Reading a nanobody interface, mutation by mutation

The target is an RsbS co-antagonist protein RsbRA N-terminal domain-containing protein from Bacillaceae, possibly just one domain of it: MIQTMIQGAVEGKTRIKCEWKNELAKRGESEFSLYLIQAEKNEQIFEILFSYFTDFQKKRTDDLEAFLSQLLNNGCPAVFLNMTIQSFRNAIAAVILDESIFAIDIHAFYTTLNEWLDAVVNLIAHLSEQKDRQEDFQ

The starting binder is a 118-residue nanobody (VHH): EVQLVESGGGLVQPGGSLRLSCTASGMISKIDGMGWYRQAPGNQRELAATIFSGGFEVYADSVKGRFTISRDKNTVYLQMNSLKPEDTAVYYCHLILISKSQKISRYWGQGTQVTVSS

The site is mostly helical, with some loop. Target E31 lies among polar and hydrophobic side chains from the binder's framework, CDR2 and CDR3. CDR2 also covers target Y35 and the loop from N74 to P77, while CDR3 rests on target V79 and F80.

Every structure here is a computed model and every binding outcome a prediction drawn from such models, with nothing measured. Residues are numbered sequentially along each chain, not by an antibody scheme. Each round mutates the binder and is compared with the running best, initially the starting design.

1. Binder F56, in CDR2, packs against target F32, Y35 and N74 to C76, and forms a backbone hydrogen bond with N74. Would the F56→W variant bind less well than the running best? No, about as well by prediction, so F56 stays. Tryptophan keeps the hydrogen bond and most of the packing, trading target N74 for P77. The larger ring seems to fit without adding anything.

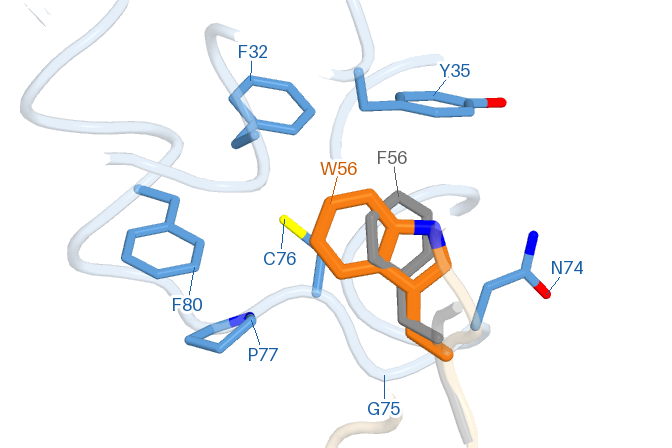
F56→W beside target F32, Y35 and N74 to P77, with the old side chain gray, the new one orange and target residues blue. These views use one predicted model apiece and draw its polar contacts as dashes; some don't hold up in repeat predictions, and the text doesn't count them.

2. Binder T50, in CDR2, packs against target E31, which I96 in CDR3 only grazes. With T50→R/I96→S, is predicted binding tightened or loosened? Loosened, and greatly. The model cannot place the variant with confidence. Arginine complements glutamate in charge but may be too long for this crowded spot, and serine removes hydrophobic bulk. Either could be responsible.

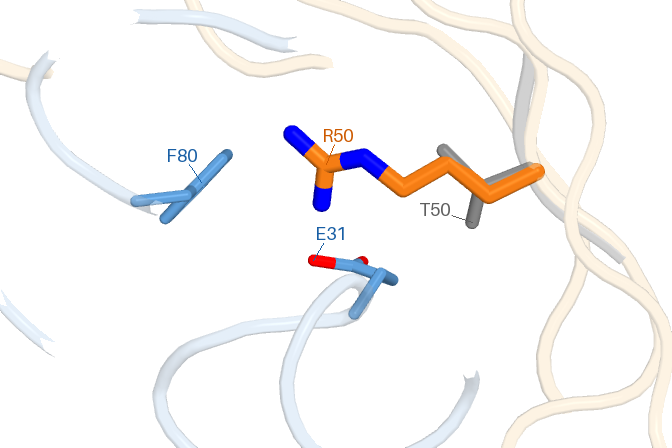
T50→R near target E31 and F80, overlaid on the earlier design's pose.

3. Binder R106, in CDR3, forms a salt bridge with target E31 and a hydrogen bond to the backbone of E29. Is R106→T worth making? Probably not; binding is predicted to fall. No reliable pose emerges. Threonine is short and uncharged, so it presumably cannot replace either interaction.

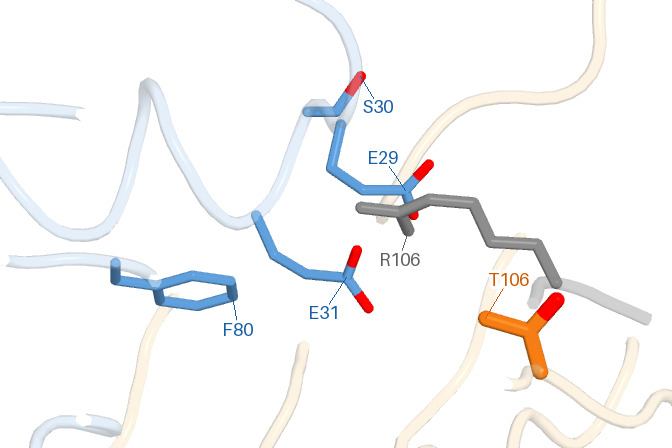
R106→T near target E29, S30, E31 and F80.

4. In CDR2, binder F56 lies between target Y35 and the N74 loop, and V58 packs against target E31 and Y35. Gain, loss or no change from F56→S/V58→K? A large predicted loss, with the binder's placement uncertain. Two hydrophobic side chains turn polar at once, which probably strips packing from around target Y35, though their shares cannot be separated.

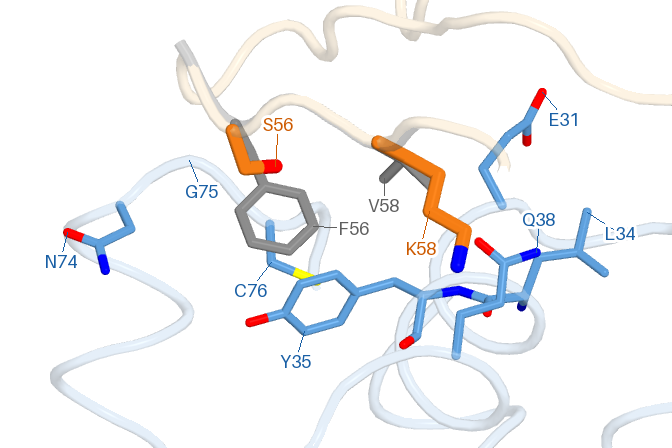
F56→S/V58→K near target E31, Y35 and N74 to C76, overlaid on the earlier design's pose.

5. Binder F52, in CDR2, contacts target E31, P77 and F80, while V58 meets E31 and Y35. Does binding survive F52→W/V58→F intact? No, it is predicted to weaken, and the pose is unresolved. Both replacements are hydrophobic but larger, so one or both may overfill the space around target E31.

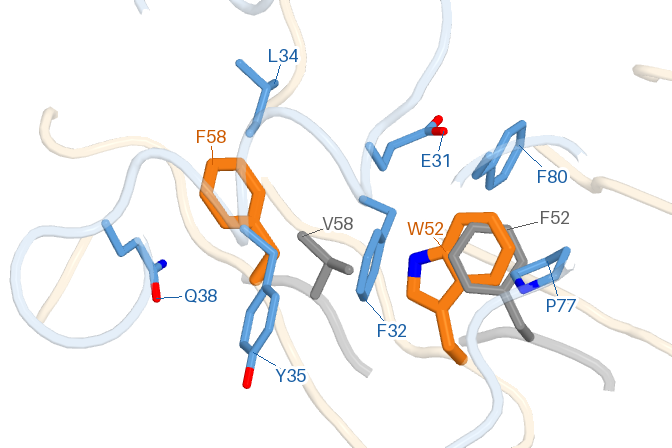
F52→W/V58→F near target E31, Y35, P77 and F80.

6. Binder G54, in CDR2, just brushes target N74 and G75, and V58 sits against target E31 and Y35. Would the G54→M/V58→D variant bind less well? Yes, far less well in the prediction, which yields no trustworthy pose. Aspartate puts a negative charge beside target E31, making repulsion a plausible cause. The methionine's own effect is unknown.

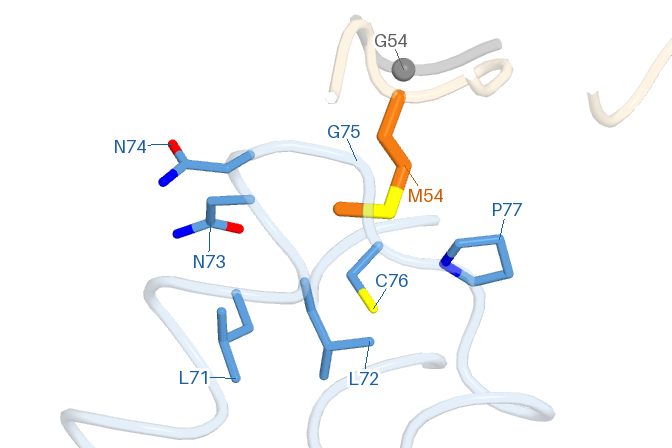
G54→M near target L71 to P77, overlaid on the earlier design's pose.

7. Binder F56 packs along the target's N74 loop, and R106 pairs with target E31. Does F56→I/R106→S tighten or loosen binding? It loosens it sharply, by the look of the model, which finds no settled placement. Serine gives up the arginine's charge, as threonine did in round 3. Isoleucine, which branches close to the backbone, may add to the cost.

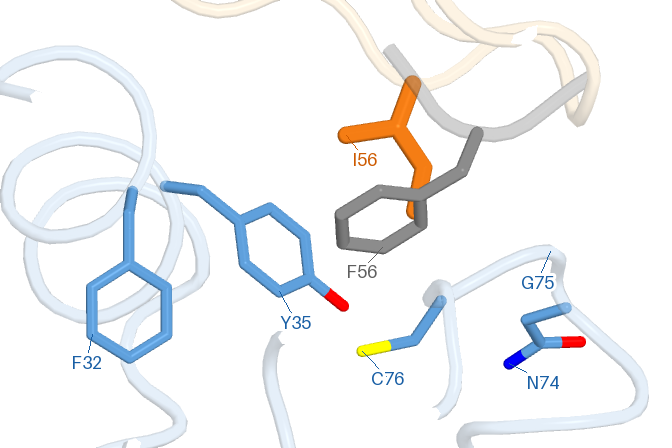
F56→I beside target F32, Y35 and N74 to C76.

8. In CDR3, binder H94 hydrogen-bonds to target E31, and I96 makes only glancing contact with it. Is H94→A/I96→L worth it? Probably not, since weaker binding is expected. There is no dependable pose to inspect. Alanine cannot supply the histidine's hydrogen bond, which makes it a likelier culprit than the conservative leucine, though neither is tested alone.

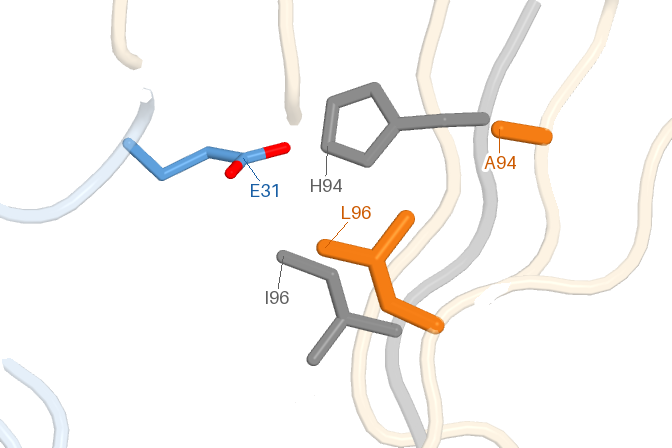
H94→A/I96→L near target E31.

9. Binder F56 touches target F32, Y35 and N74 to C76. Gain, loss or no change from F56→H? No real change is predicted, and F56 stays. The pose shifts, however: histidine hydrogen-bonds to the backbone of target Y35 and packs against Y35 and A39. Elsewhere the binder gains packing on target S30, L34 and Y35 and loses some on P77, Q38 and F80. These exchanges apparently cancel out.

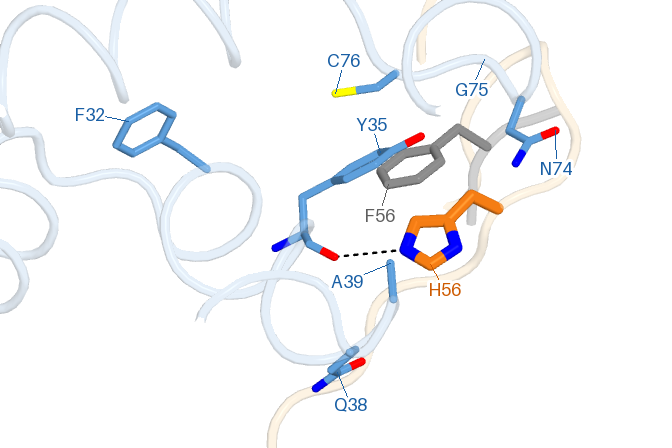
F56→H near target F32, Y35, A39 and N74 to C76.

10. Binder R106 reaches both the side chain of target E31 and the backbone of E29. Does binding come through R106→Y intact? No, it weakens in the model, and the pose is in doubt. Tyrosine is large and can donate a hydrogen bond, but it has no positive charge. Size and a hydroxyl seem insufficient at this acidic patch.

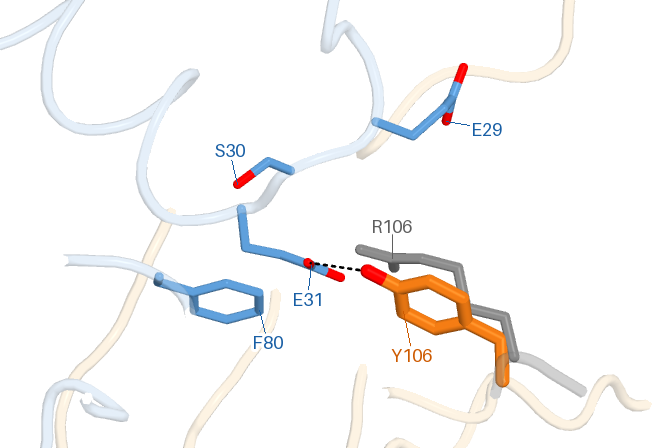
R106→Y near target E29, S30, E31 and F80.

11. In CDR3, binder Q102 packs against target V79, and I104 against V79 and F80. Would the Q102→F/I104→S variant bind less well than the running best? Yes, the predicted drop is large, and no clear pose is found. Serine probably uncovers the hydrophobic patch that isoleucine shields. Phenylalanine may fail to compensate or may itself fit badly.

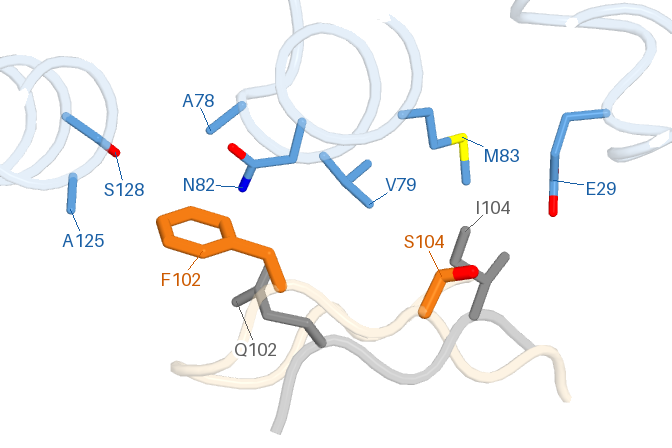
Q102→F/I104→S near target A78, V79, N82 and M83.

12. Binder R106 sets a positive charge beside target E29 and E31. With R106→L, is binding tightened or loosened? Much loosened, according to the prediction, with no reliable placement. Leucine's side chain offers neither charge nor hydrogen bonds. Small polar, aromatic and aliphatic replacements all fare worse, suggesting that arginine's charge and reach are what count.

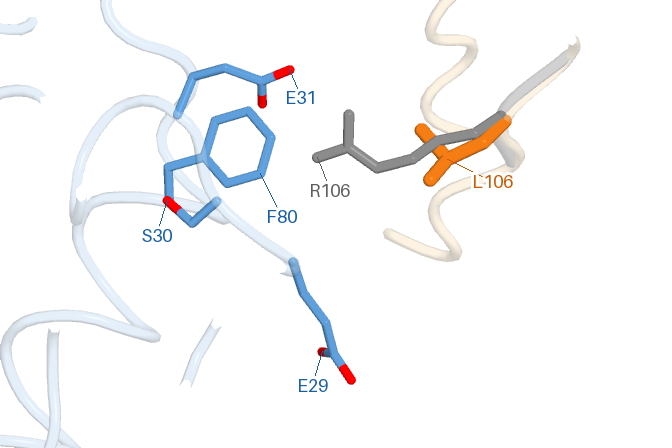
R106→L near target E29, S30, E31 and F80, overlaid on the earlier design's pose.

13. In CDR2, binder T50 rests against target E31, and G55 lightly touches target N74. Is T50→K/G55→R worth trying? Probably not; the model expects a loss and leaves the pose uncertain. As in round 2, a long basic side chain may not fit at binder position 50. Replacing G55 could also strain the CDR2 turn.

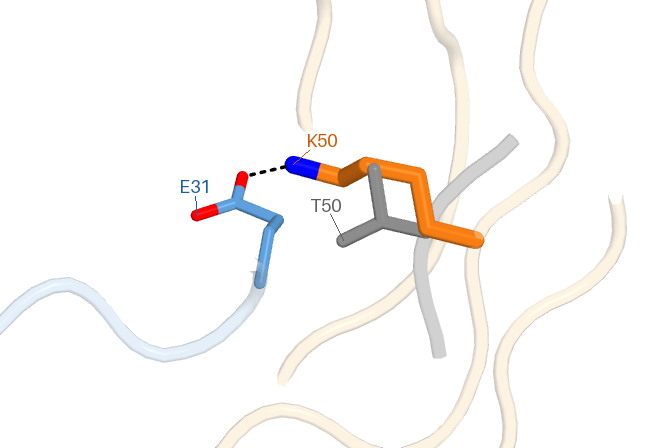
T50→K near target E31.

14. Binder G54 skims target N74 and G75, and F56 packs against the same loop. Gain, loss or no change from G54→I/F56→S? A heavy loss is predicted, without a confident structure. Serine at binder position 56 also features in round 4, so lost packing there is a reasonable suspect. The branched isoleucine might hinder the turn as well.

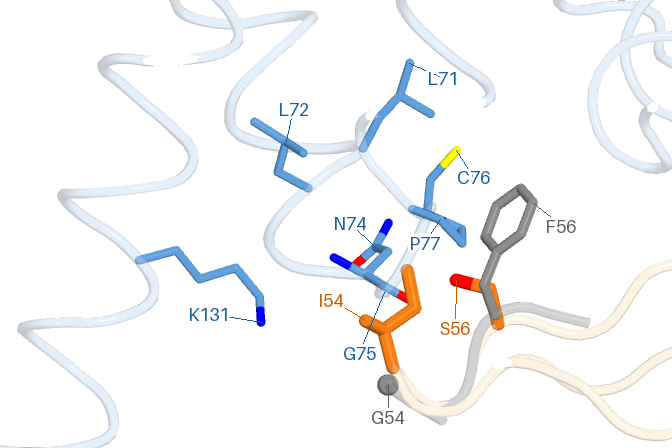
G54→I/F56→S near target L71, N74 to P77 and K131, overlaid on the earlier design's pose.

15. In CDR2, binder G54 has only faint contact with target N74 and G75, as does Y59 with target Q38. Does binding survive G54→R/Y59→W intact? Yes, and it is predicted to improve, making this the running best. Binder R54 packs against target K131 and E135 and forms a salt bridge with E135, apparently outweighing the like charge of K131. W59 still only grazes target Q38. The contacts point to the arginine, but the pair is not separated.

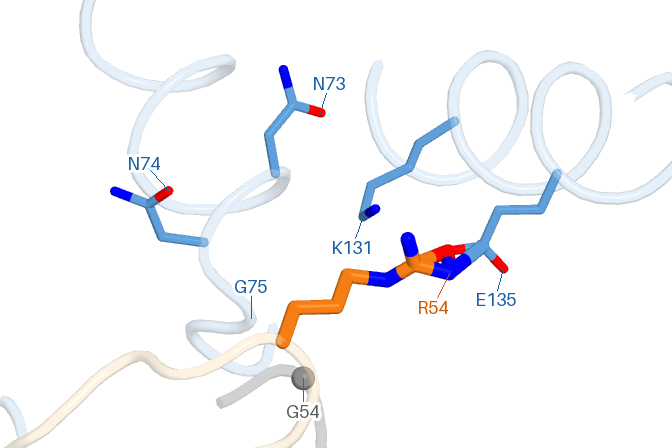
G54→R near target N73 to G75, K131 and E135.

16. Binder E57, in CDR2, has no steady target contact, and I96 scarcely meets target E31. Would the E57→T/I96→L variant bind less well? No, it is expected to bind better, and both mutations are carried forward. Binder L96 packs against target F80, while T57 stays clear of the target. Binder F52 picks up target G75, and R54 gains hydrogen bonds to the backbone of target L72 and N73, losing its packing on E135 but keeping the salt bridge. Leucine may fit F80 better, or removing E57's charge may help indirectly. The result also deepens suspicion of H94→A in round 8.

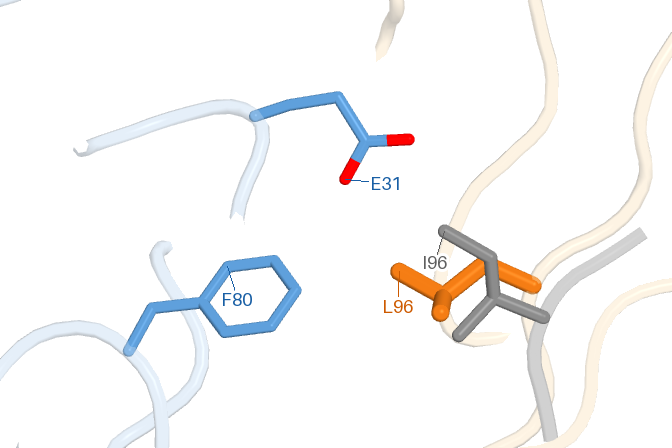
I96→L near target E31 and F80.

17. Binder R54 now hydrogen-bonds to target L72 and N73, packs against N74, G75 and K131, and pairs with E135. Binder L96 rests on target F80. With R54→L/L96→Y, is binding tightened or loosened? Strongly loosened, by the look of the prediction, so the round 16 design stands. Binder L54 retains only packing on target G75. Binder Y96 touches target F80 and E31 and hydrogen-bonds to E31, as T50 now does too, but other contacts with target G75, L71 and Q38 disappear. Losing the arginine's polar network probably outweighs the additions, although tyrosine could also be disruptive.

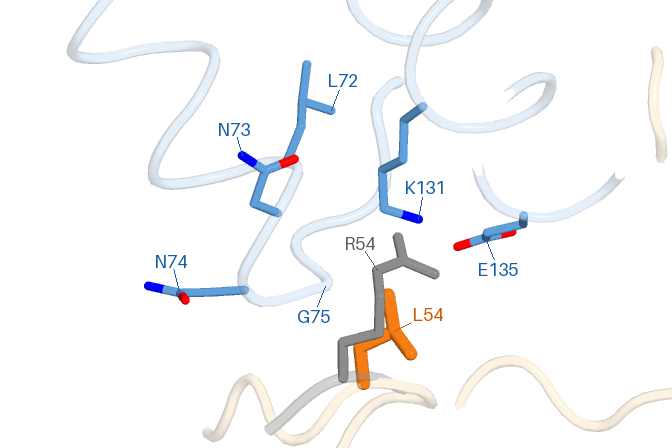
R54→L near target L72 to G75, K131 and E135, with each of these residues drawn.

18. In the running best, binder F56 packs against target F32, L71, N74 and C76, with its backbone bonded to N74. Is F56→L worth it? Probably, yes. A gain in binding is predicted, and the mutation is kept. Leucine preserves the hydrogen bond and the packing on target N74 and C76 but lets go of F32 and L71. Binder R54 packs against target N73 and no longer against K131. The contacts do not clearly explain the gain, though a smaller side chain may let CDR2 settle more comfortably.

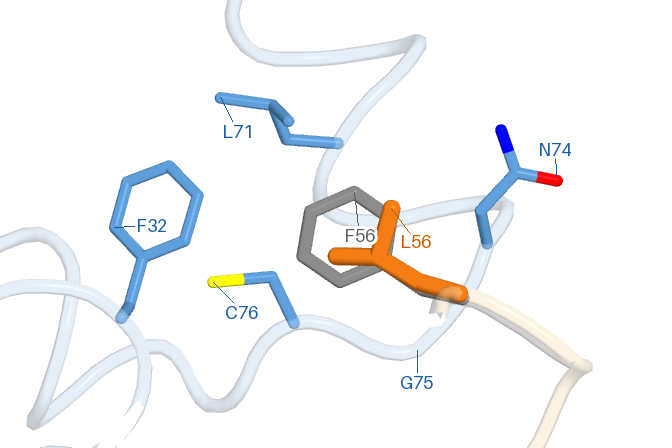
F56→L near target F32, L71 and N74 to C76.

The best design overall carries G54→R/F56→L/E57→T/Y59→W/I96→L. It is predicted to bind far better than the start, with moderate confidence in the modeled interface. Its sequence is: EVQLVESGGGLVQPGGSLRLSCTASGMISKIDGMGWYRQAPGNQRELAATIFSRGLTVWADSVKGRFTISRDKNTVYLQMNSLKPEDTAVYYCHLLLISKSQKISRYWGQGTQVTVSS

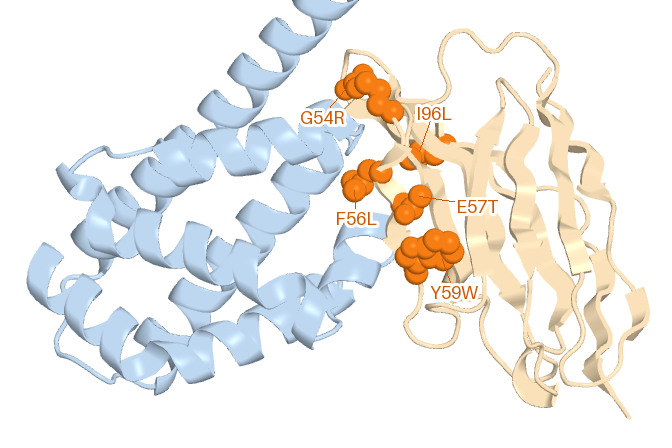
The whole final complex, with the target pale blue, the binder pale orange and the side chains that differ from the start as orange spheres.

What does this target want from a binder? The predictions favor a ring of polar partners around target E31: hydrogen bonds from binder Y37 and H94, and a salt bridge from R106. That arginine has the firmest support, since every single replacement tried lowers predicted binding. Beside it, the models favor keeping compact T50 and V58, and F52 against target P77 and F80.

At the target's L72 to C76 loop, they favor arginine at binder position 54, able to reach backbone oxygens and target E135. Binder position 56 bonds to target N74 through its backbone and tolerates several rings, while leucine improves on phenylalanine once R54 and its companion mutations are present. Target V79 and F80 appear to suit aliphatic side chains such as binder L96, I98 and I104. At the edge, binder D61 and K64 form modeled salt bridges with target K41 and E40, though neither is tested.

The predictions argue against removing R106, R54 or H94, putting long basic residues at binder position 50, placing charge or extra bulk at 58, and shrinking 56 or 104 to serine. Apart from the case for R106, these cautions come from paired mutations and are correspondingly less certain.